# Refining a nanobody against a YbjN domain-containing protein

The surface covered by this nanobody was a patch of β-strands and adjoining loops, with hydrophobic side chains set among polar and charged ones. It belonged to a YbjN domain-containing protein from Oscillatoriophycideae. All structures and binding effects described here were computed, and none was tested experimentally.

Target sequence: MAEAFDRLTIGMTEKILGYVSSSYKEIGNRTYVFVIDDVKVLLVNNGSSLQFRANFNGDHSLSKANEWNETKRFTRCYVESDGSIVLEADYSFDGGFTIENLVNFLEIFKVSLQTFCSEVL

Starting nanobody: QVQLQESGGGLVQAGGSLRLSCAASGSTEGIIITDWDRQAPGKQRELVATILHNGITRYADSVKGRFTISRDNAKNTVYLQMNSLKPEDTAVYYCNALRARGVDDFKRYWGQGTQVTVSS

Backbone model:
Amino acid sequence: MAEAFDRLTIGMTEKILGYVSSSYKEIGNRTYVFVIDDVKVLLVNNGSSLQFRANFNGDHSLSKANEWNETKRFTRCYVESDGSIVLEADYSFDGGFTIENLVNFLEIFKVSLQTFCSEVL
Amino acid sequence: QVQLQESGGGLVQAGGSLRLSCAASGSTEGIIITDWDRQAPGKQRELVATILHNGITRYADSVKGRFTISRDNAKNTVYLQMNSLKPEDTAVYYCNALRARGVDDFKRYWGQGTQVTVSS
């Protein structure tokens, strides 16, 4: 019998965040703000998936965003109508997950975010 | 500085319908999630329905098939259509929205609530 969770509880979420951030805050309805290298990141649990999202102000390049999406795996980015740019990643709970799977997902996002800050921003 | 105003609550008999509205004003650009929650007397607040900025919706199991969340972007208004109402749907219904804009503006805003009472 494979041990798999198909729901992400508040306790699991805070355990996962504790591995990578010294600072996080629940802001209602299974949503958290946490910090990676002084960047605030949104965690959204919609019940069937987990999303990480980072936003950045400015007037960002559509061509750099497209190049990121062409050349990088695991994340996507897009420029919003006001010129700001978003980096996102999603993990589906379908098929189950382990805590280690979600910690690894977060670590991949962290590395992607660091690269994003140096190459796109 | 988002303000949310709920309306459309009231008294209705079991089996009836109501449509709640959540009108958003202020700095509404950047709202990425709008939720309806409810709280019955003596119970904890529970999430009822969610609509994301890309149109994806989700519902609590207790309301699936009876409630529909929708959005009118031109009016900055989110609706909750409640059909086949049951006495256990009696609660104060709260609209709330998550705004995510810029590196430091991840905030959730709440309305004041609207009472829904379903009589048997």

Residues are numbered sequentially along each chain, without an antibody numbering scheme.

In the starting model, the binder's CDR3 loop made much of the contact. Its L98 and F106 lay against target L42, with F106 also covering V33, K40, V41 and N55. Binder R101 formed a salt bridge with target D82, and binder R108 hydrogen-bonded to target T31 and the backbone of I27 and G28. Binder D35, D37 and N96 all hydrogen-bonded to target N29.

Each round applied swaps to the binder and compared the result with the baseline, the best design up to that point.

## Round 1: A100Q

With A100Q, the modelled interface deteriorated sharply. In CDR3, A100 had made a backbone hydrogen bond to target N55, but the glutamine variant could not be placed reliably on the target. The longer side chain may have been hard to accommodate in this version of the loop. The starting design remained the baseline.

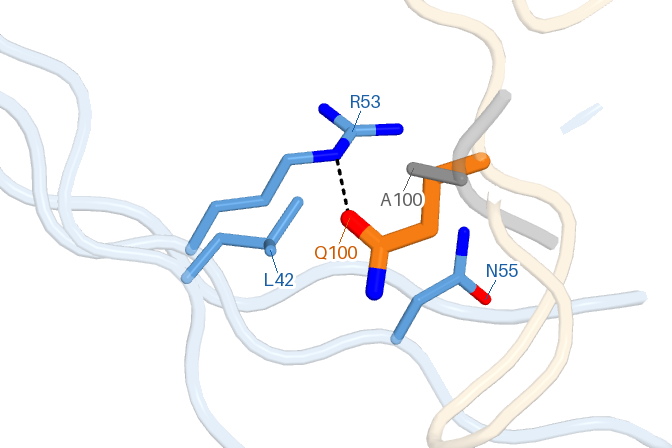
A100Q beside target L42, R53 and N55, with the old side chain gray, the new one orange and target residues blue. Only one of the repeated predictions is pictured each time, with dashes for its possible hydrogen bonds; the text goes by what most predictions agree on, which may be fewer bonds.

## Round 2: I32D/N96H

The pair I32D/N96H was expected to reduce affinity greatly. I32 in CDR1 had rested against target R53, and N96 in CDR3 had hydrogen-bonded to target N29. Aspartate removed hydrophobic surface, while histidine changed the geometry available for hydrogen bonding. No dependable complex emerged, the swaps' effects could not be separated, and both were dropped.

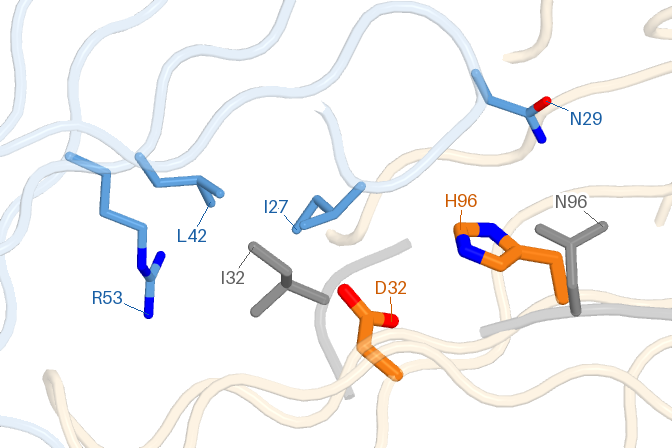
I32D/N96H laid onto the earlier design's pose, near target I27, N29, L42 and R53.

## Round 3: A100G

A100G made the modelled interface deteriorate. The backbone hydrogen bond to target N55 disappeared, and glycine only grazed R53 and N55. Binder F106 also lost contact with N55, and binder R58 lost its hydrogen bond to target S48. Glycine's flexibility may have loosened the loop, and alanine stayed.

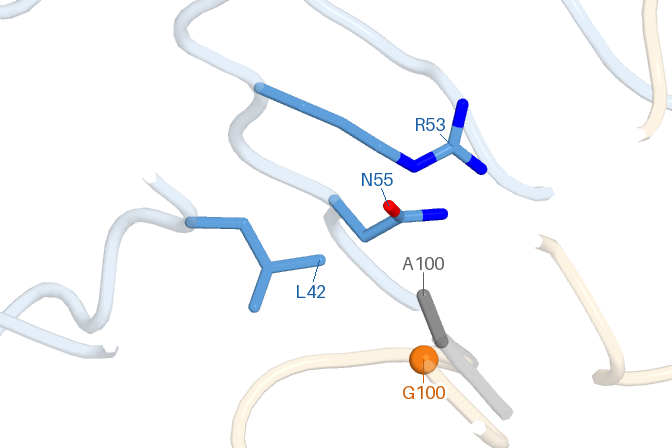
A100G with target L42, R53 and N55.

## Round 4: R101K/V103K

Together, R101K/V103K were expected to enhance affinity. In CDR3, R101 had paired with target D82, whereas the flexible lysine reached both E80 and D82. Position 103 stayed in light contact with target N55, F56 and N57, and now brushed acidic D38 in place of K40. Positive charge plausibly suited these acidic surroundings, though neither swap was tested alone. This variant became the baseline.

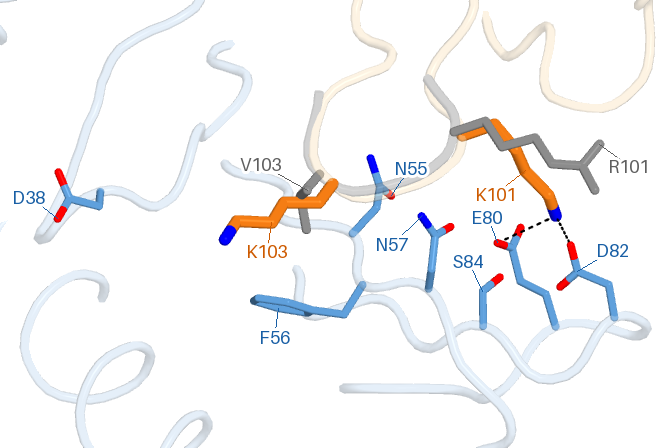
R101K/V103K among target D38, N55, F56, N57, E80 and D82.

## Round 5: E29R/A100Q

The modelled interface deteriorated markedly with E29R/A100Q. Binder E29, in CDR1, had sat near the like charge of target D82, and arginine replaced that with a hydrogen bond to target S81. Where A100 had engaged target R53, Q100 hydrogen-bonded to its side chain and backbone and lay against L42 and N55.

These changes looked favorable, but binder F106 lost contact with target V41 and N55. The contacts did not clearly account for so large a decline, and neither swap was kept.

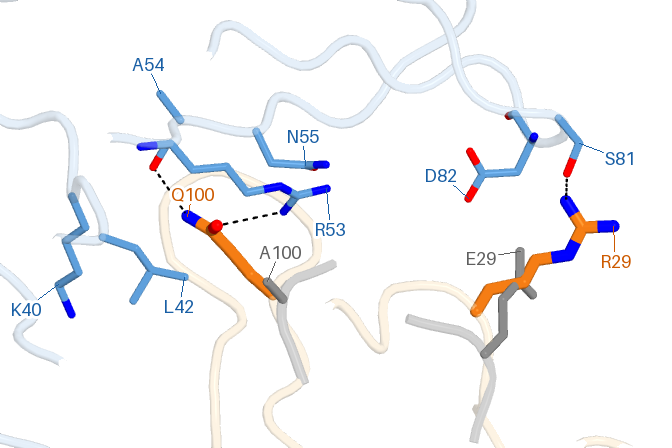
E29R/A100Q with target L42, R53, N55, S81 and D82.

## Round 6: A100Q

Applied alone to the baseline from round 4, A100Q was expected to reduce affinity. Glutamine again hydrogen-bonded to target R53 and touched L42 and N55. Binder K101 and K103 gained contacts too, while F106 again lost target N55, hinting that glutamine and phenylalanine competed for space.

The decline was smaller than in round 5, suggesting that E29R had added harm there. The baseline was unchanged.

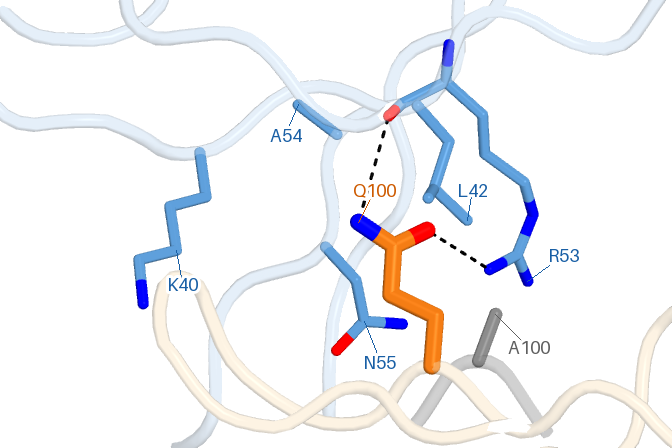
A100Q near target K40, L42, R53, A54 and N55.

## Round 7: L98V

The modelled interface improved with L98V. Leucine at this CDR3 position had touched target L42, and valine touched both L42 and I27. Binder I32 also reached L42, framework L47 met target N29, and K101 hydrogen-bonded to target S84.

Binder A100 lost its contacts with target R53, and R58 its bond to target S48. The shorter, branched side chain may have let the binder settle more snugly against the hydrophobic patch. V98 joined the baseline.

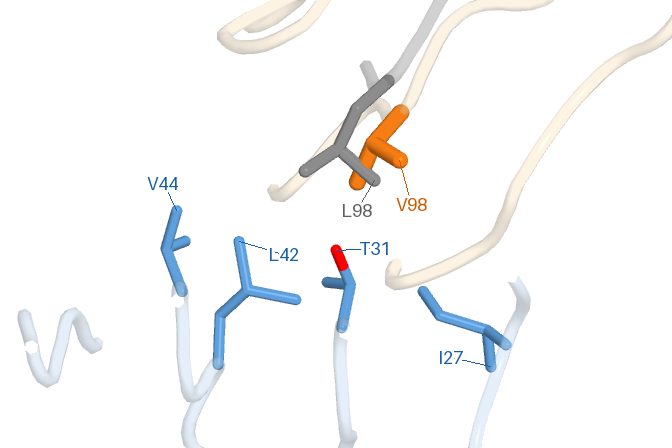
L98V beside target I27, T31, L42 and V44.

## Round 8: I32R

I32R was predicted to reduce affinity. Isoleucine had lain against target L42 and R53. Arginine kept the R53 contact and formed salt bridges with target E80 and E88, but gave up L42 and brought a positive charge close to R53. Repulsion and lost hydrophobic contact probably outweighed the salt bridges, so I32 stayed.

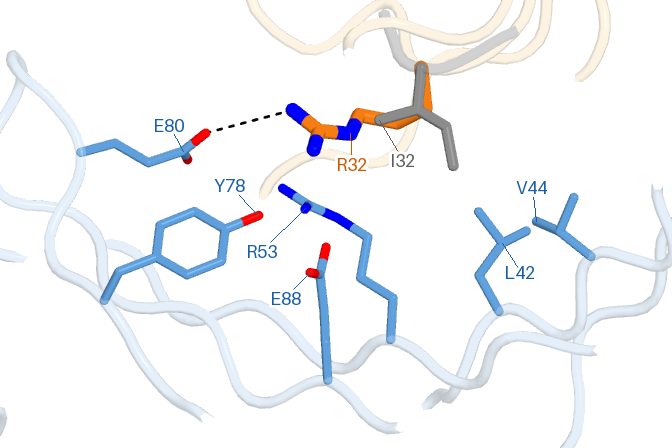
I32R with target L42, R53, E80 and E88.

## Round 9: G102R/R108A

A steep deterioration of the modelled interface followed G102R/R108A. Both positions lay in CDR3, where G102 had made a backbone hydrogen bond to target N55 and R108 had engaged target I27, G28, N29 and T31. Alanine could not supply arginine's side-chain hydrogen bonds, and replacing glycine may have strained the loop. The variant had no reliable placement and was discarded.

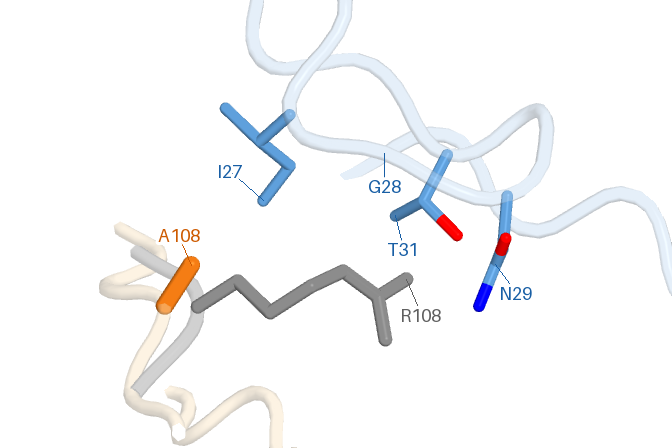
R108A laid onto the earlier design's pose, beside target I27, G28, N29 and T31.

## Round 10: F106D/R108E

F106D/R108E was expected to reduce affinity severely, and no credible complex was obtained. Aspartate put a charge where F106 had covered the largely hydrophobic patch of target V33, K40, V41 and L42. Glutamate could not donate hydrogen bonds to the backbone of target I27 and G28 as R108 had. Either could have been responsible, and the baseline held.

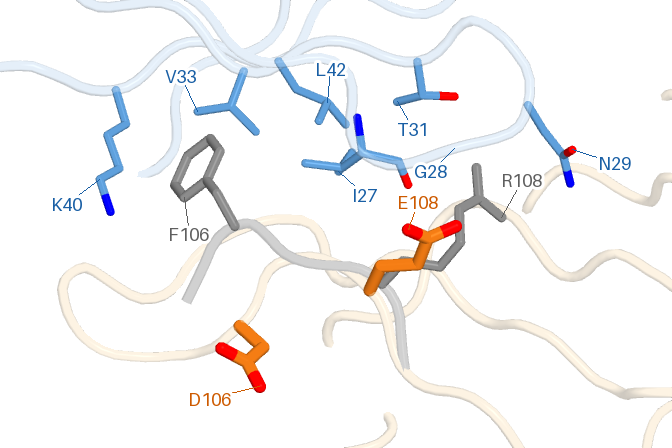
F106D/R108E laid onto the earlier design's pose, near target I27, G28, T31, V33, K40 and L42.

## Round 11: A100Q/F106L

With A100Q/F106L, the modelled interface improved. A100 had touched target L42, whereas Q100 hydrogen-bonded to the side chain and backbone of R53 and lay along R53, A54 and N55. L106 kept phenylalanine's contacts with target V33, K40 and L42 but lost V41. Binder D105 gained a salt bridge with target K40, K101 reached target N57, and R108 settled against target I27.

Glutamine had fared poorly whenever F106 was present, so the smaller leucine may have made room for it. However, V98 had also arrived since round 6, and F106L was never tested alone. Both swaps entered the baseline.

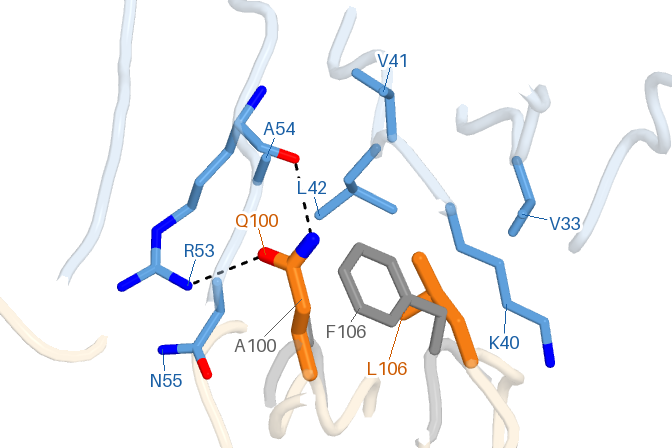
A100Q/F106L with target V33, K40, L42, R53, A54 and N55.

## Round 12: L106G

L106G was expected to reduce affinity. Leucine had covered target V33, K40 and L42, while glycine only skimmed I27, V33 and L42. Binder Q100 reached L42, but V98 lost it, and the salt bridge from binder D105 to target K40 vanished. The patch apparently needed a substantial hydrophobic side chain, and L106 was retained.

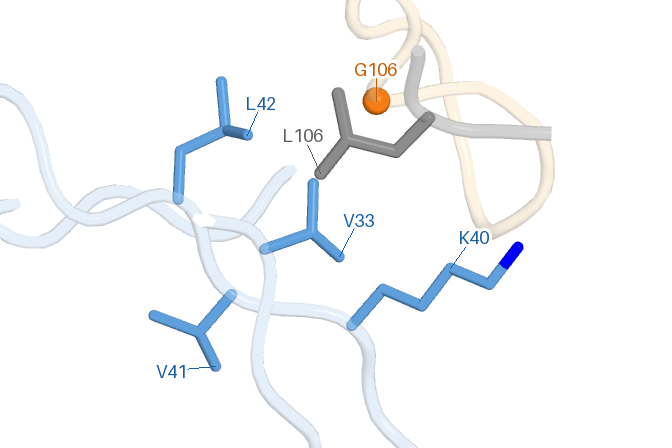
L106G over target V33, K40, V41 and L42.

## Round 13: D35P

The single swap D35P caused a large deterioration of the modelled interface. D35 in CDR1 had hydrogen-bonded to target N29. Proline could not offer that side-chain bond and may also have distorted the binder's backbone. With no trustworthy placement, these causes could not be distinguished. D35 stayed.

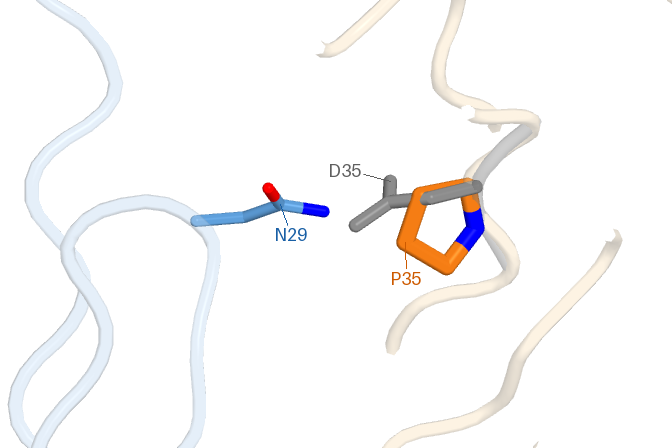
D35P laid onto the earlier design's pose, next to target N29.

## Round 14: K101R/R108P

Affinity was expected to fall sharply with K101R/R108P. K101 had contacted target N57, D82 and S84, and R108 had gripped target I27, G28, N29 and T31. The variant gave no reliable complex and was dropped. Arginine at 101 had been compatible with the starting complex, so the proline was the likelier cause, though this was not isolated.

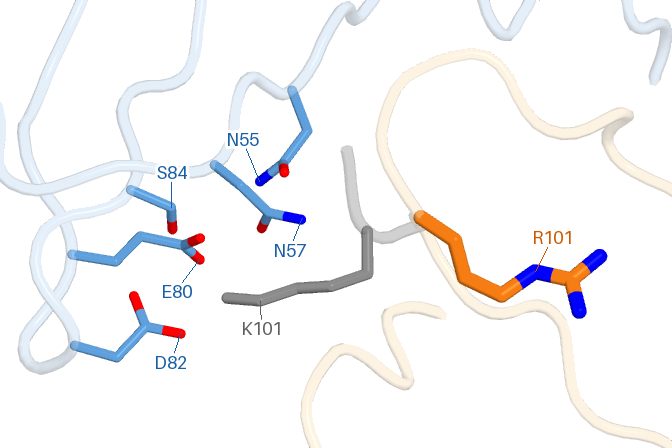
K101R laid onto the earlier design's pose, near target N55, N57, E80, D82 and S84.

## Round 15: K107S

K107S was expected to enhance affinity. Lysine and serine at this CDR3 position both only brushed target I27, so direct contact did not explain the gain. Elsewhere, binder N96 regained its hydrogen bond to target N29, K101 switched its hydrogen bond from target S84 to N57, and K103 met target V39. Binder I32 and I33 lost contact with target L42 and V44, respectively. The loop may have readjusted around the smaller side chain. S107 was carried forward.

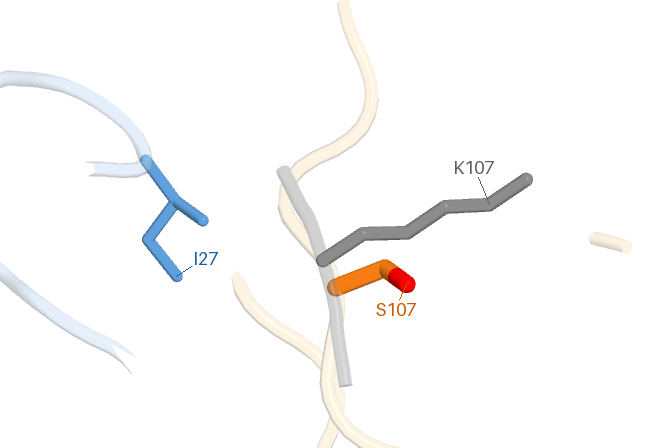
K107S beside target I27.

## The resulting design

The best design overall came from round 15 and carried L98V/A100Q/R101K/V103K/F106L/K107S, all in CDR3. Its interface was modelled with confidence and was greatly improved over the start.

Final nanobody: QVQLQESGGGLVQAGGSLRLSCAASGSTEGIIITDWDRQAPGKQRELVATILHNGITRYADSVKGRFTISRDNAKNTVYLQMNSLKPEDTAVYYCNAVRQKGKDDLSRYWGQGTQVTVSS

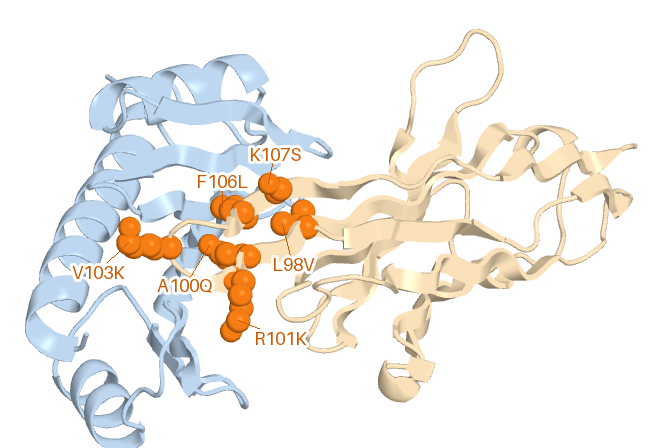
The whole final complex, with the target pale blue, the binder pale orange and side chains that differ from the start as orange spheres.

## What this target wants from a binder

The predictions favored moderately sized hydrophobic side chains over the target patch around V33, V41 and L42, supplied by binder V98 and L106. Glycine at 106 was too small. Against target R53, they favored isoleucine at binder position 32, with glutamine at 100 succeeding only alongside V98 and L106.

Polar contacts framed that patch. Binder D35, D37 and N96 hydrogen-bonded to target N29, and K101 paired with target D82. The backbone of binder G102, K103 and D104 bonded to target N55 and K40. Binder R108 held target I27, G28 and T31, and every variant lacking it fared far worse, although each carried a second swap. At 107, serine was preferred to lysine.

The models argued against proline at binder position 35, glycine at 100 and arginine at 32 and, less directly, at 29. Added salt bridges or hydrogen bonds did not guarantee a better predicted interface, and the value of a swap depended on its neighbors.